# Editing a nanobody against a conserved protein

The target, annotated as "Conserved protein" and possibly a single domain of it: MKGIYVLVVEVKDYIEESIGSLGKLSFEGGLYLYIGSAQSNLELRVKRHLSKNKKLHWHIDYLLKNEKVRIKKVLFNKLDKSWECKIASLIEGKPMPKFGSSDCGCISHLFKVDEGQIKFLNNLGFKDFEMGE

The starting nanobody: QVQLVESGGGVVQPGRSLRLSCAASGFTFSTYKTGWYRQAPGKQRELVASISSEVNIPNYADSVKGRFTISRDNSKNTMYLQMNSLKPEDTAVYYCAKREKGKYYYYYYWGQGTQVTVSS

Modelled complex:
């Protein structure tokens, strides 16, 4: 299954975390959106994001390993890869600069947001991604 | 030269309506991400509603969804904000804005703002 996914990430309380090449970043408690794409298998990609036992490769991996951080849910839309940066550009929120965007022209792929941005994504055709049994 | 001119602000009682207008010159709304933002005393500037050329669906802040409607008239190069069921917490200076993408961050061009005051 290919498409654009969004991790709805909850940071329970203020944290500081070393994010690979970006160094030490601060995260306010609250709701965040991470925009990514799956090229072959969305389900395996989501399982990897949910796992605490993985090698740290992407910026998001460093954030997700923190015990105060959890994925609240995953949204999905069968848009082609070119929409990854387009969706990121449409989010209204506080960007974490250069997060997840080292090889693209996006300002960021991680944003601190309010619930209105989830509703906006739903209006764009994003739906809850349900893991299989 | 980019110019954005807001109008339509005022003092109204709770529950009433206002319509804001933003006339643009030096660019066309249809080719840029544009929107309405507001700043209440002692608070940071926040999204109210935005429109992008990438999609046809407006992006609303949760606090105004269902009450406010953003629209634009490309023939007049004018953007609007219809504000219904106004509440005291909607009191703020409302800004029309154009967003440009820089290499590392977004740049905003702002109008001068129009005051909206909701009080009895």

All structures and binding outcomes here are computed predictions, with nothing measured experimentally. Residues are numbered sequentially, without an antibody scheme.

The target site comprises a helix carrying Trp83, Ser89 and Leu90, another running through Gln117, Phe120 and Leu124, and loop residues including Glu92, Lys98 and Ile107. The nanobody's CDR2 lies across the helices and its CDR3 reaches the loops, while its Lys33, Tyr37, Leu47 and Ser50 surround target Glu92.

1. V55E+Y104D+Y105E puts acids in place of a valine resting against target Trp83, Leu90 and Leu124, a tyrosine against Lys98, and another grazing Ile107. One would expect this mutant to bind far more weakly than the starting design, which stays. No reliable pose emerges. Burying charge at binder position 55 is a plausible cause, but the edits cannot be separated.

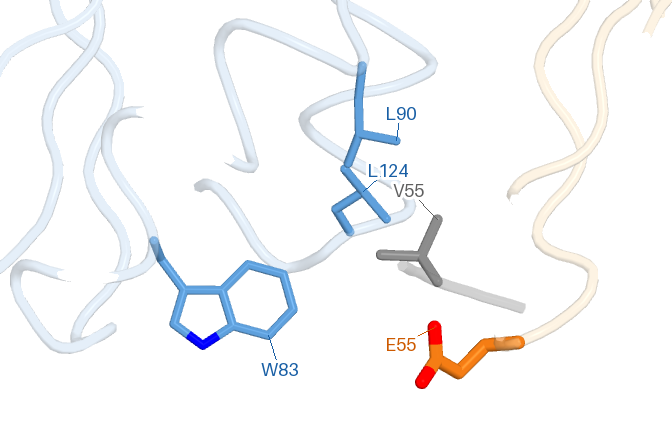
V55E laid onto the earlier pose, with the old side chain gray, the new one orange, and target Trp83, Leu90 and Leu124 blue. The close-ups each come from a single predicted structure, whose polar contacts are dashed; the text goes by what most predictions agree on, which may be fewer bonds.

2. Y106W enlarges a CDR3 aromatic that lies against target Ile107. Predicted affinity is about unchanged, and the edit is set aside. The indole also reaches target Ser89, while binder Glu54 loses contact with target Leu90, so the changes may offset each other.

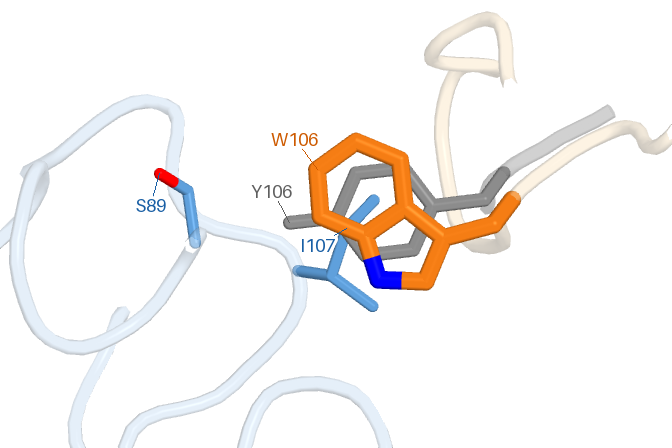
Y106W beside target Ser89 and Ile107.

3. V55L lengthens the valine lodged among target Trp83, Leu90 and Leu124. The computed consequence for complex formation is a loss, so Val55 stays. The mutant cannot be placed with confidence. Since leucine is also hydrophobic, size or branching probably matters in this patch.

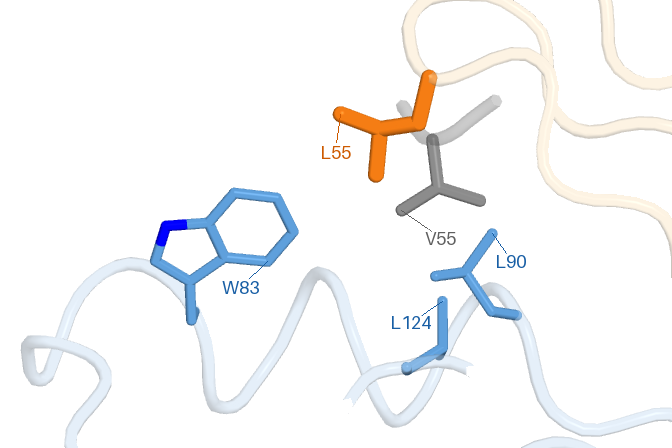
V55L laid onto the earlier pose, with target Trp83, Leu90 and Leu124.

4. I57V+Y104M+Y106W trims an isoleucine touching target Asn123 and Leu124, and replaces the tyrosines against target Lys98 and Ile107. The modelled grip is tighter, and this becomes the best design so far. Val57 adds target Phe120, Met104 keeps Lys98, and Trp106 adds Ser89, while binder Glu54 leaves target Leu90. Y106W alone made little difference, which suggests that the other edits, or the combination, are responsible.

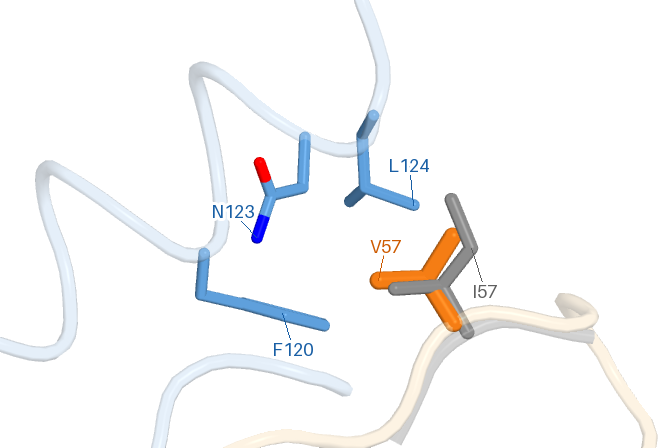
I57V beside target Phe120, Asn123 and Leu124.

5. V55W puts an indole where valine meets target Trp83, Leu90 and Leu124. One would expect much weaker binding than for the best design so far, and the edit is dropped. Trp55 touches target Trp83, Lys86 and Leu90, but both it and binder Val57 are parted from target Leu124. The bulky ring probably pushes CDR2 away from that helix.

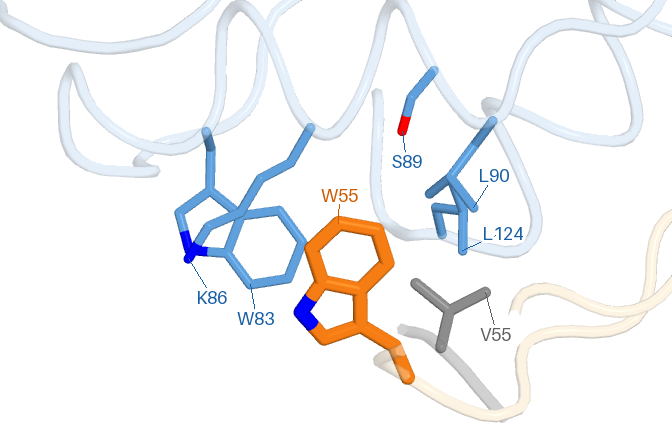
V55W with target Trp83, Lys86, Ser89, Leu90 and Leu124.

6. S50H+V57E+R99L replaces a serine hydrogen-bonded to target Glu92, the valine against Phe120, Asn123 and Leu124, and an arginine bonded to the Ser89 backbone. The prediction flags a large affinity loss, and none is kept. There is no trustworthy pose to inspect, though crowding near target Glu92, charge on a largely apolar surface and a missing hydrogen bond could each contribute.

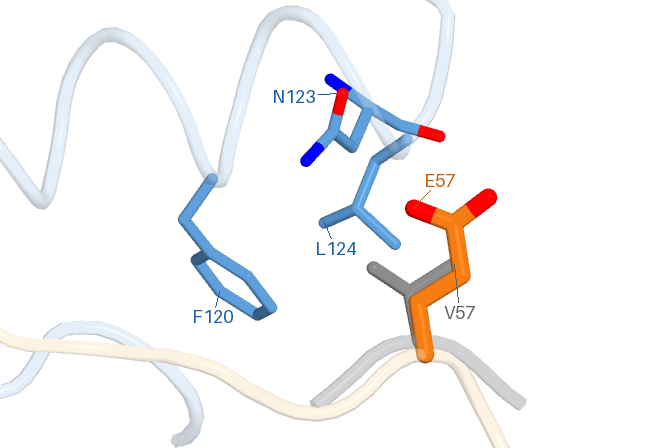
V57E laid onto the earlier pose, with target Phe120, Asn123 and Leu124.

7. K33H changes the CDR1 lysine that forms a salt bridge with target Glu92 and hydrogen-bonds to the backbone of Ser89 and Leu90. For complex formation, the computed result is a gain, and His33 is carried forward. It hydrogen-bonds to target Glu92, against which binder Tyr37 now also rests. A compact ring may fit this crowded spot better, though the contacts alone hardly explain the gain.

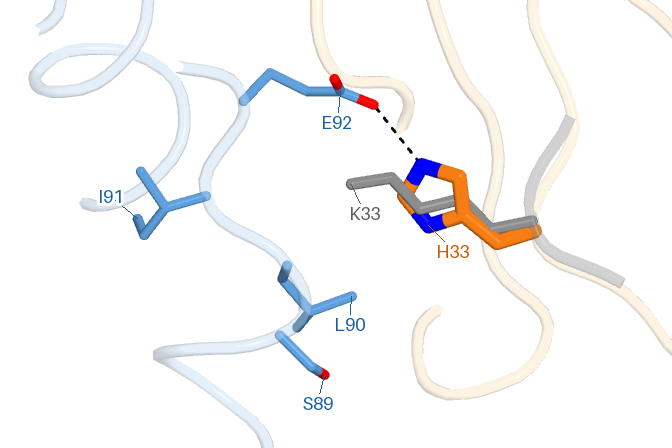
K33H with target Ser89, Leu90, Ile91 and Glu92.

8. N59M+W106I replaces the tryptophan against target Ser89 and Ile107, and an asparagine that touches target Phe120 and hydrogen-bonds to Gln117 and the Leu90 backbone. The predicted grip is far looser, so both edits are discarded. The binding pose is uncertain. Methionine cannot reproduce the amide's links to both helices, a likely cost, but losing the indole may matter too.

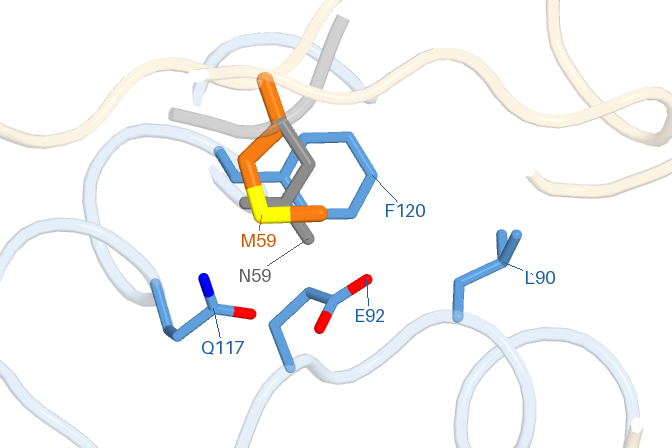
N59M with target Leu90, Glu92, Gln117 and Phe120.

9. K103E reverses the charge of a CDR3 residue that only brushes target Gly105. One would expect this mutant to bind about as tightly as the best design so far, which keeps Lys103. The glutamate merely skims target Lys98 and Ile107, presumably too peripheral for its charge to count.

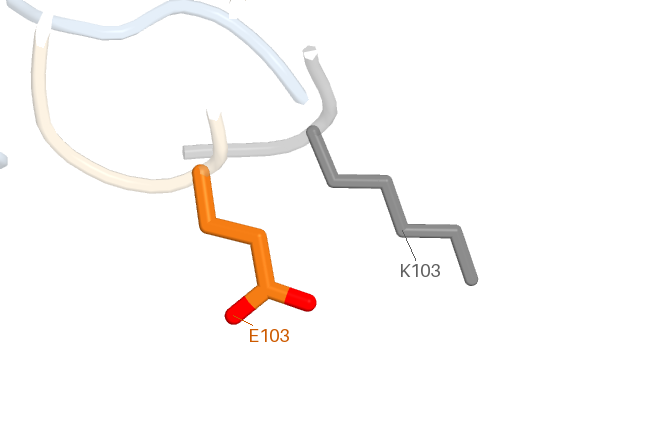
K103E, with no target residue close enough to draw.

10. S50R+N59W enlarges both the serine bonded to target Glu92 and the asparagine contacting target Leu90, Gln117 and Phe120. The calculation points to a large drop in affinity, and neither edit stays. No convincing complex is found. These central positions may simply lack room for such large side chains.

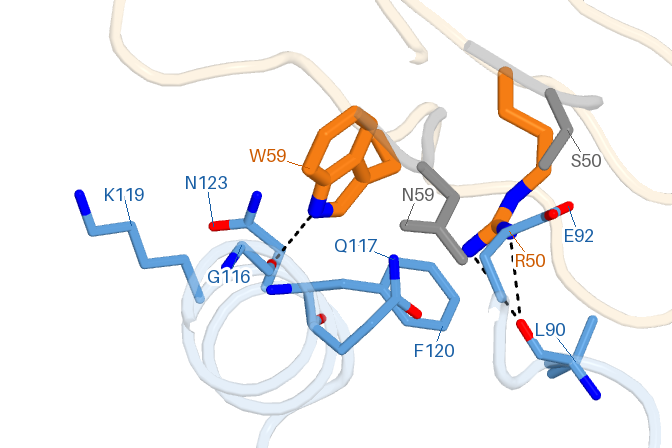
S50R+N59W with target Leu90, Glu92, Gly116, Gln117, Lys119, Phe120 and Asn123.

11. K103I+W106Y exchanges the lysine near target Gly105 and restores tyrosine where tryptophan meets target Ser89 and Ile107. The predicted effect on complex formation is negligible, so the design stands. Ile103 only grazes target Lys98 and Ile107, while Tyr106 holds Ile107 without Ser89. The indole's extra reach seems to be worth little here.

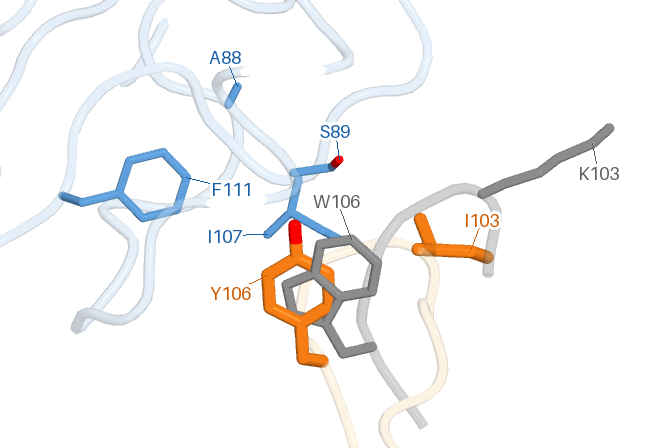
K103I+W106Y with target Ala88, Ser89, Ile107 and Phe111.

12. M104Y returns tyrosine to the position where methionine leans on target Lys98. The modelled grip is neither appreciably tighter nor looser, and Met104 remains. Tyrosine makes the same contact, suggesting that either side chain offers the lysine an adequate surface.

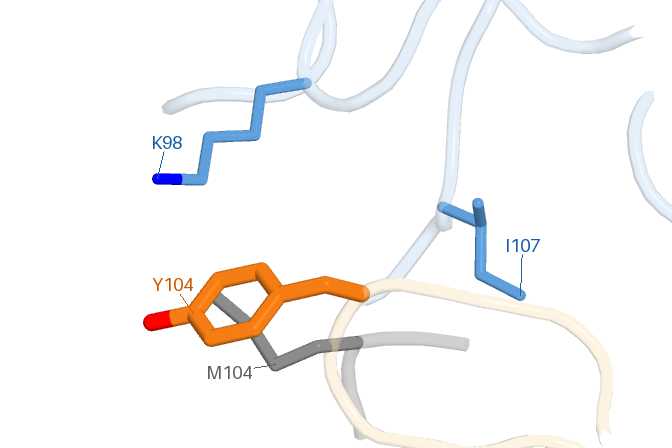
M104Y beside target Lys98 and Ile107.

13. V55L+V57G+K103S alters the valine against target Trp83, Leu90 and Leu124, the valine against Phe120, Asn123 and Leu124, and the lysine near Gly105. One would expect far weaker binding, and the mutant is dropped. Leu55 finds no lasting contact, Gly57 scarcely reaches target Phe120, and Ser103 just brushes Lys98. Binder Asp62 also leaves target Gly116. Binder Arg99 gains bonds to target Ile91 and Glu92, and Trp106 reaches target Pro95, but these apparently cannot replace the CDR2 packing.

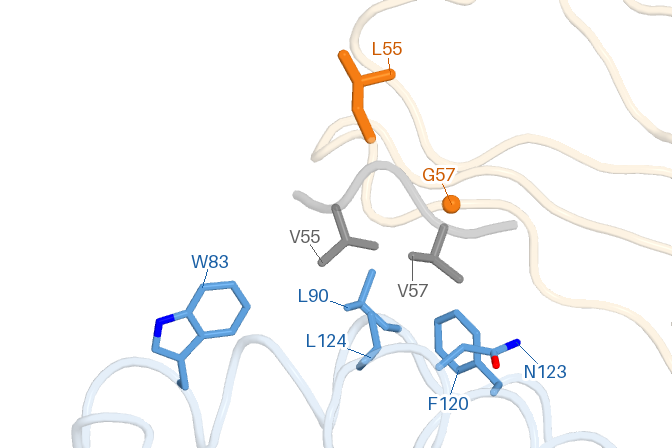
V55L+V57G with target Trp83, Leu90, Phe120, Asn123 and Leu124.

14. V57I+W106Y restores the starting residues where valine touches target Phe120, Asn123 and Leu124 and tryptophan touches Ser89 and Ile107. The prediction signals little change in affinity, so Val57 and Trp106 stay. Contacts with target Phe120 and Ser89 go, while binder Glu54 gains target Lys86. Taken with mutant 12, this leaves no single edit clearly responsible for the gain in mutant 4.

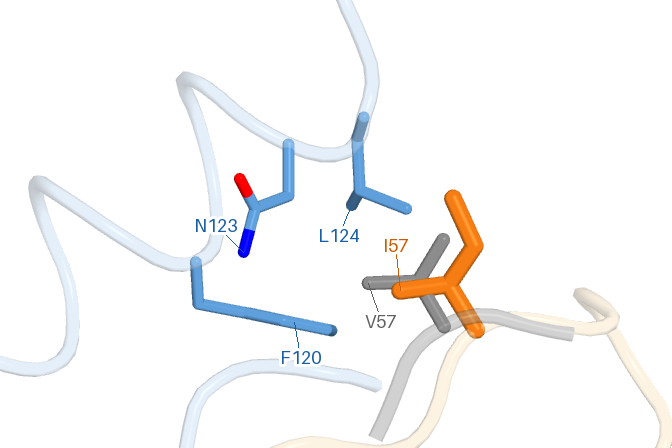
V57I beside target Phe120, Asn123 and Leu124.

15. S50R+M104D+Y105R puts charges in place of the serine bonded to target Glu92, the methionine against Lys98 and the tyrosine skimming Ile107. The computed consequence for the complex is a large loss, and nothing is kept. Arg50 forms a salt bridge with target Glu92 and bonds to the Leu90 backbone, but binder His33 loses its bond to Glu92. Asp104 and Arg105 make only glancing contacts. Arginine may disrupt the existing polar network, although the CDR3 edits could share the blame.

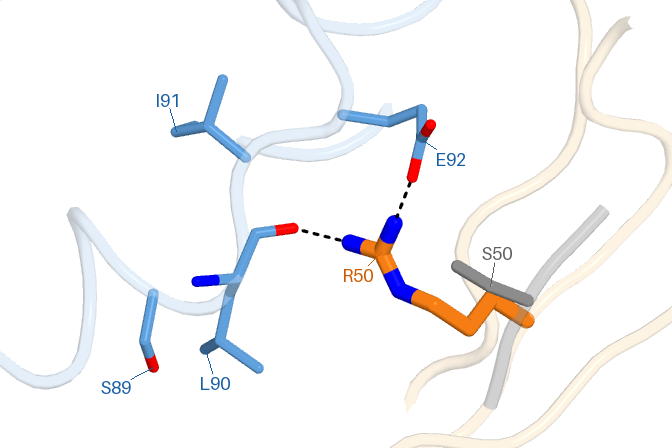
S50R with target Ser89, Leu90, Ile91 and Glu92.

16. K101A+Y107K changes a lysine that now only grazes target Gly105 and a tyrosine with no persistent target contact. The predicted grip is tighter, and both edits are kept. Ala101 just brushes target Ile107, and binder Lys107 makes no stable contact. Elsewhere, binder His33 and Glu54 settle against target Leu90, and Arg99 bonds to the target's Ile91 backbone, while Asp62 leaves target Gly116. The benefit looks indirect, perhaps through CDR3 conformation, and cannot be assigned to either edit.

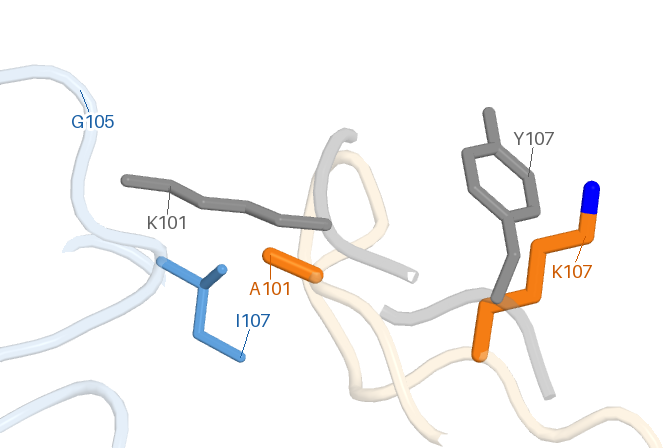
K101A+Y107K with target Gly105 and Ile107.

The best design overall is mutant 16, which carries K33H+I57V+K101A+Y104M+Y106W+Y107K and is predicted to bind far better than the start, with a confidently modelled interface.

Its sequence: QVQLVESGGGVVQPGRSLRLSCAASGFTFSTYHTGWYRQAPGKQRELVASISSEVNVPNYADSVKGRFTISRDNSKNTMYLQMNSLKPEDTAVYYCAKREAGKMYWKYYWGQGTQVTVSS

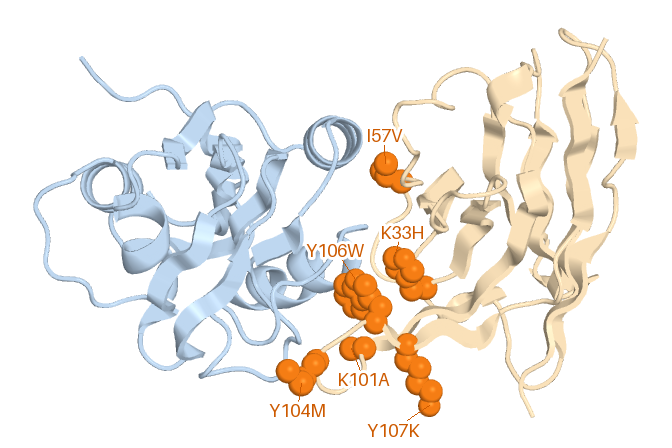
The final complex, with the target pale blue, the binder pale orange and side chains that differ from the start as orange spheres.

Against this target's helices, the predictions favor compact hydrophobic side chains in CDR2: valine at binder position 55 for target Trp83, Leu90 and Leu124, and valine or isoleucine at 57. Around target Glu92 they favor modestly sized hydrogen-bond donors, with His33 preferred to lysine and Ser50 working alongside the unedited Tyr37. Binder Asn59 links the helices, and Arg99 engages the target backbone and Glu92. Ser50, Asn59 and Arg99 look worth preserving, though each was only changed together with other residues.

The CDR3 positions facing the target loops appear more permissive. Position 103 accepts either charge, 104 methionine or tyrosine, and 106 tryptophan or tyrosine, while Ala101 with Lys107 is favored despite little direct contact. The predictions argue most directly against a larger side chain at 55 and, more tentatively, against bulk at 50 or 59, glycine at 57, and acids at 55, 57 or 104.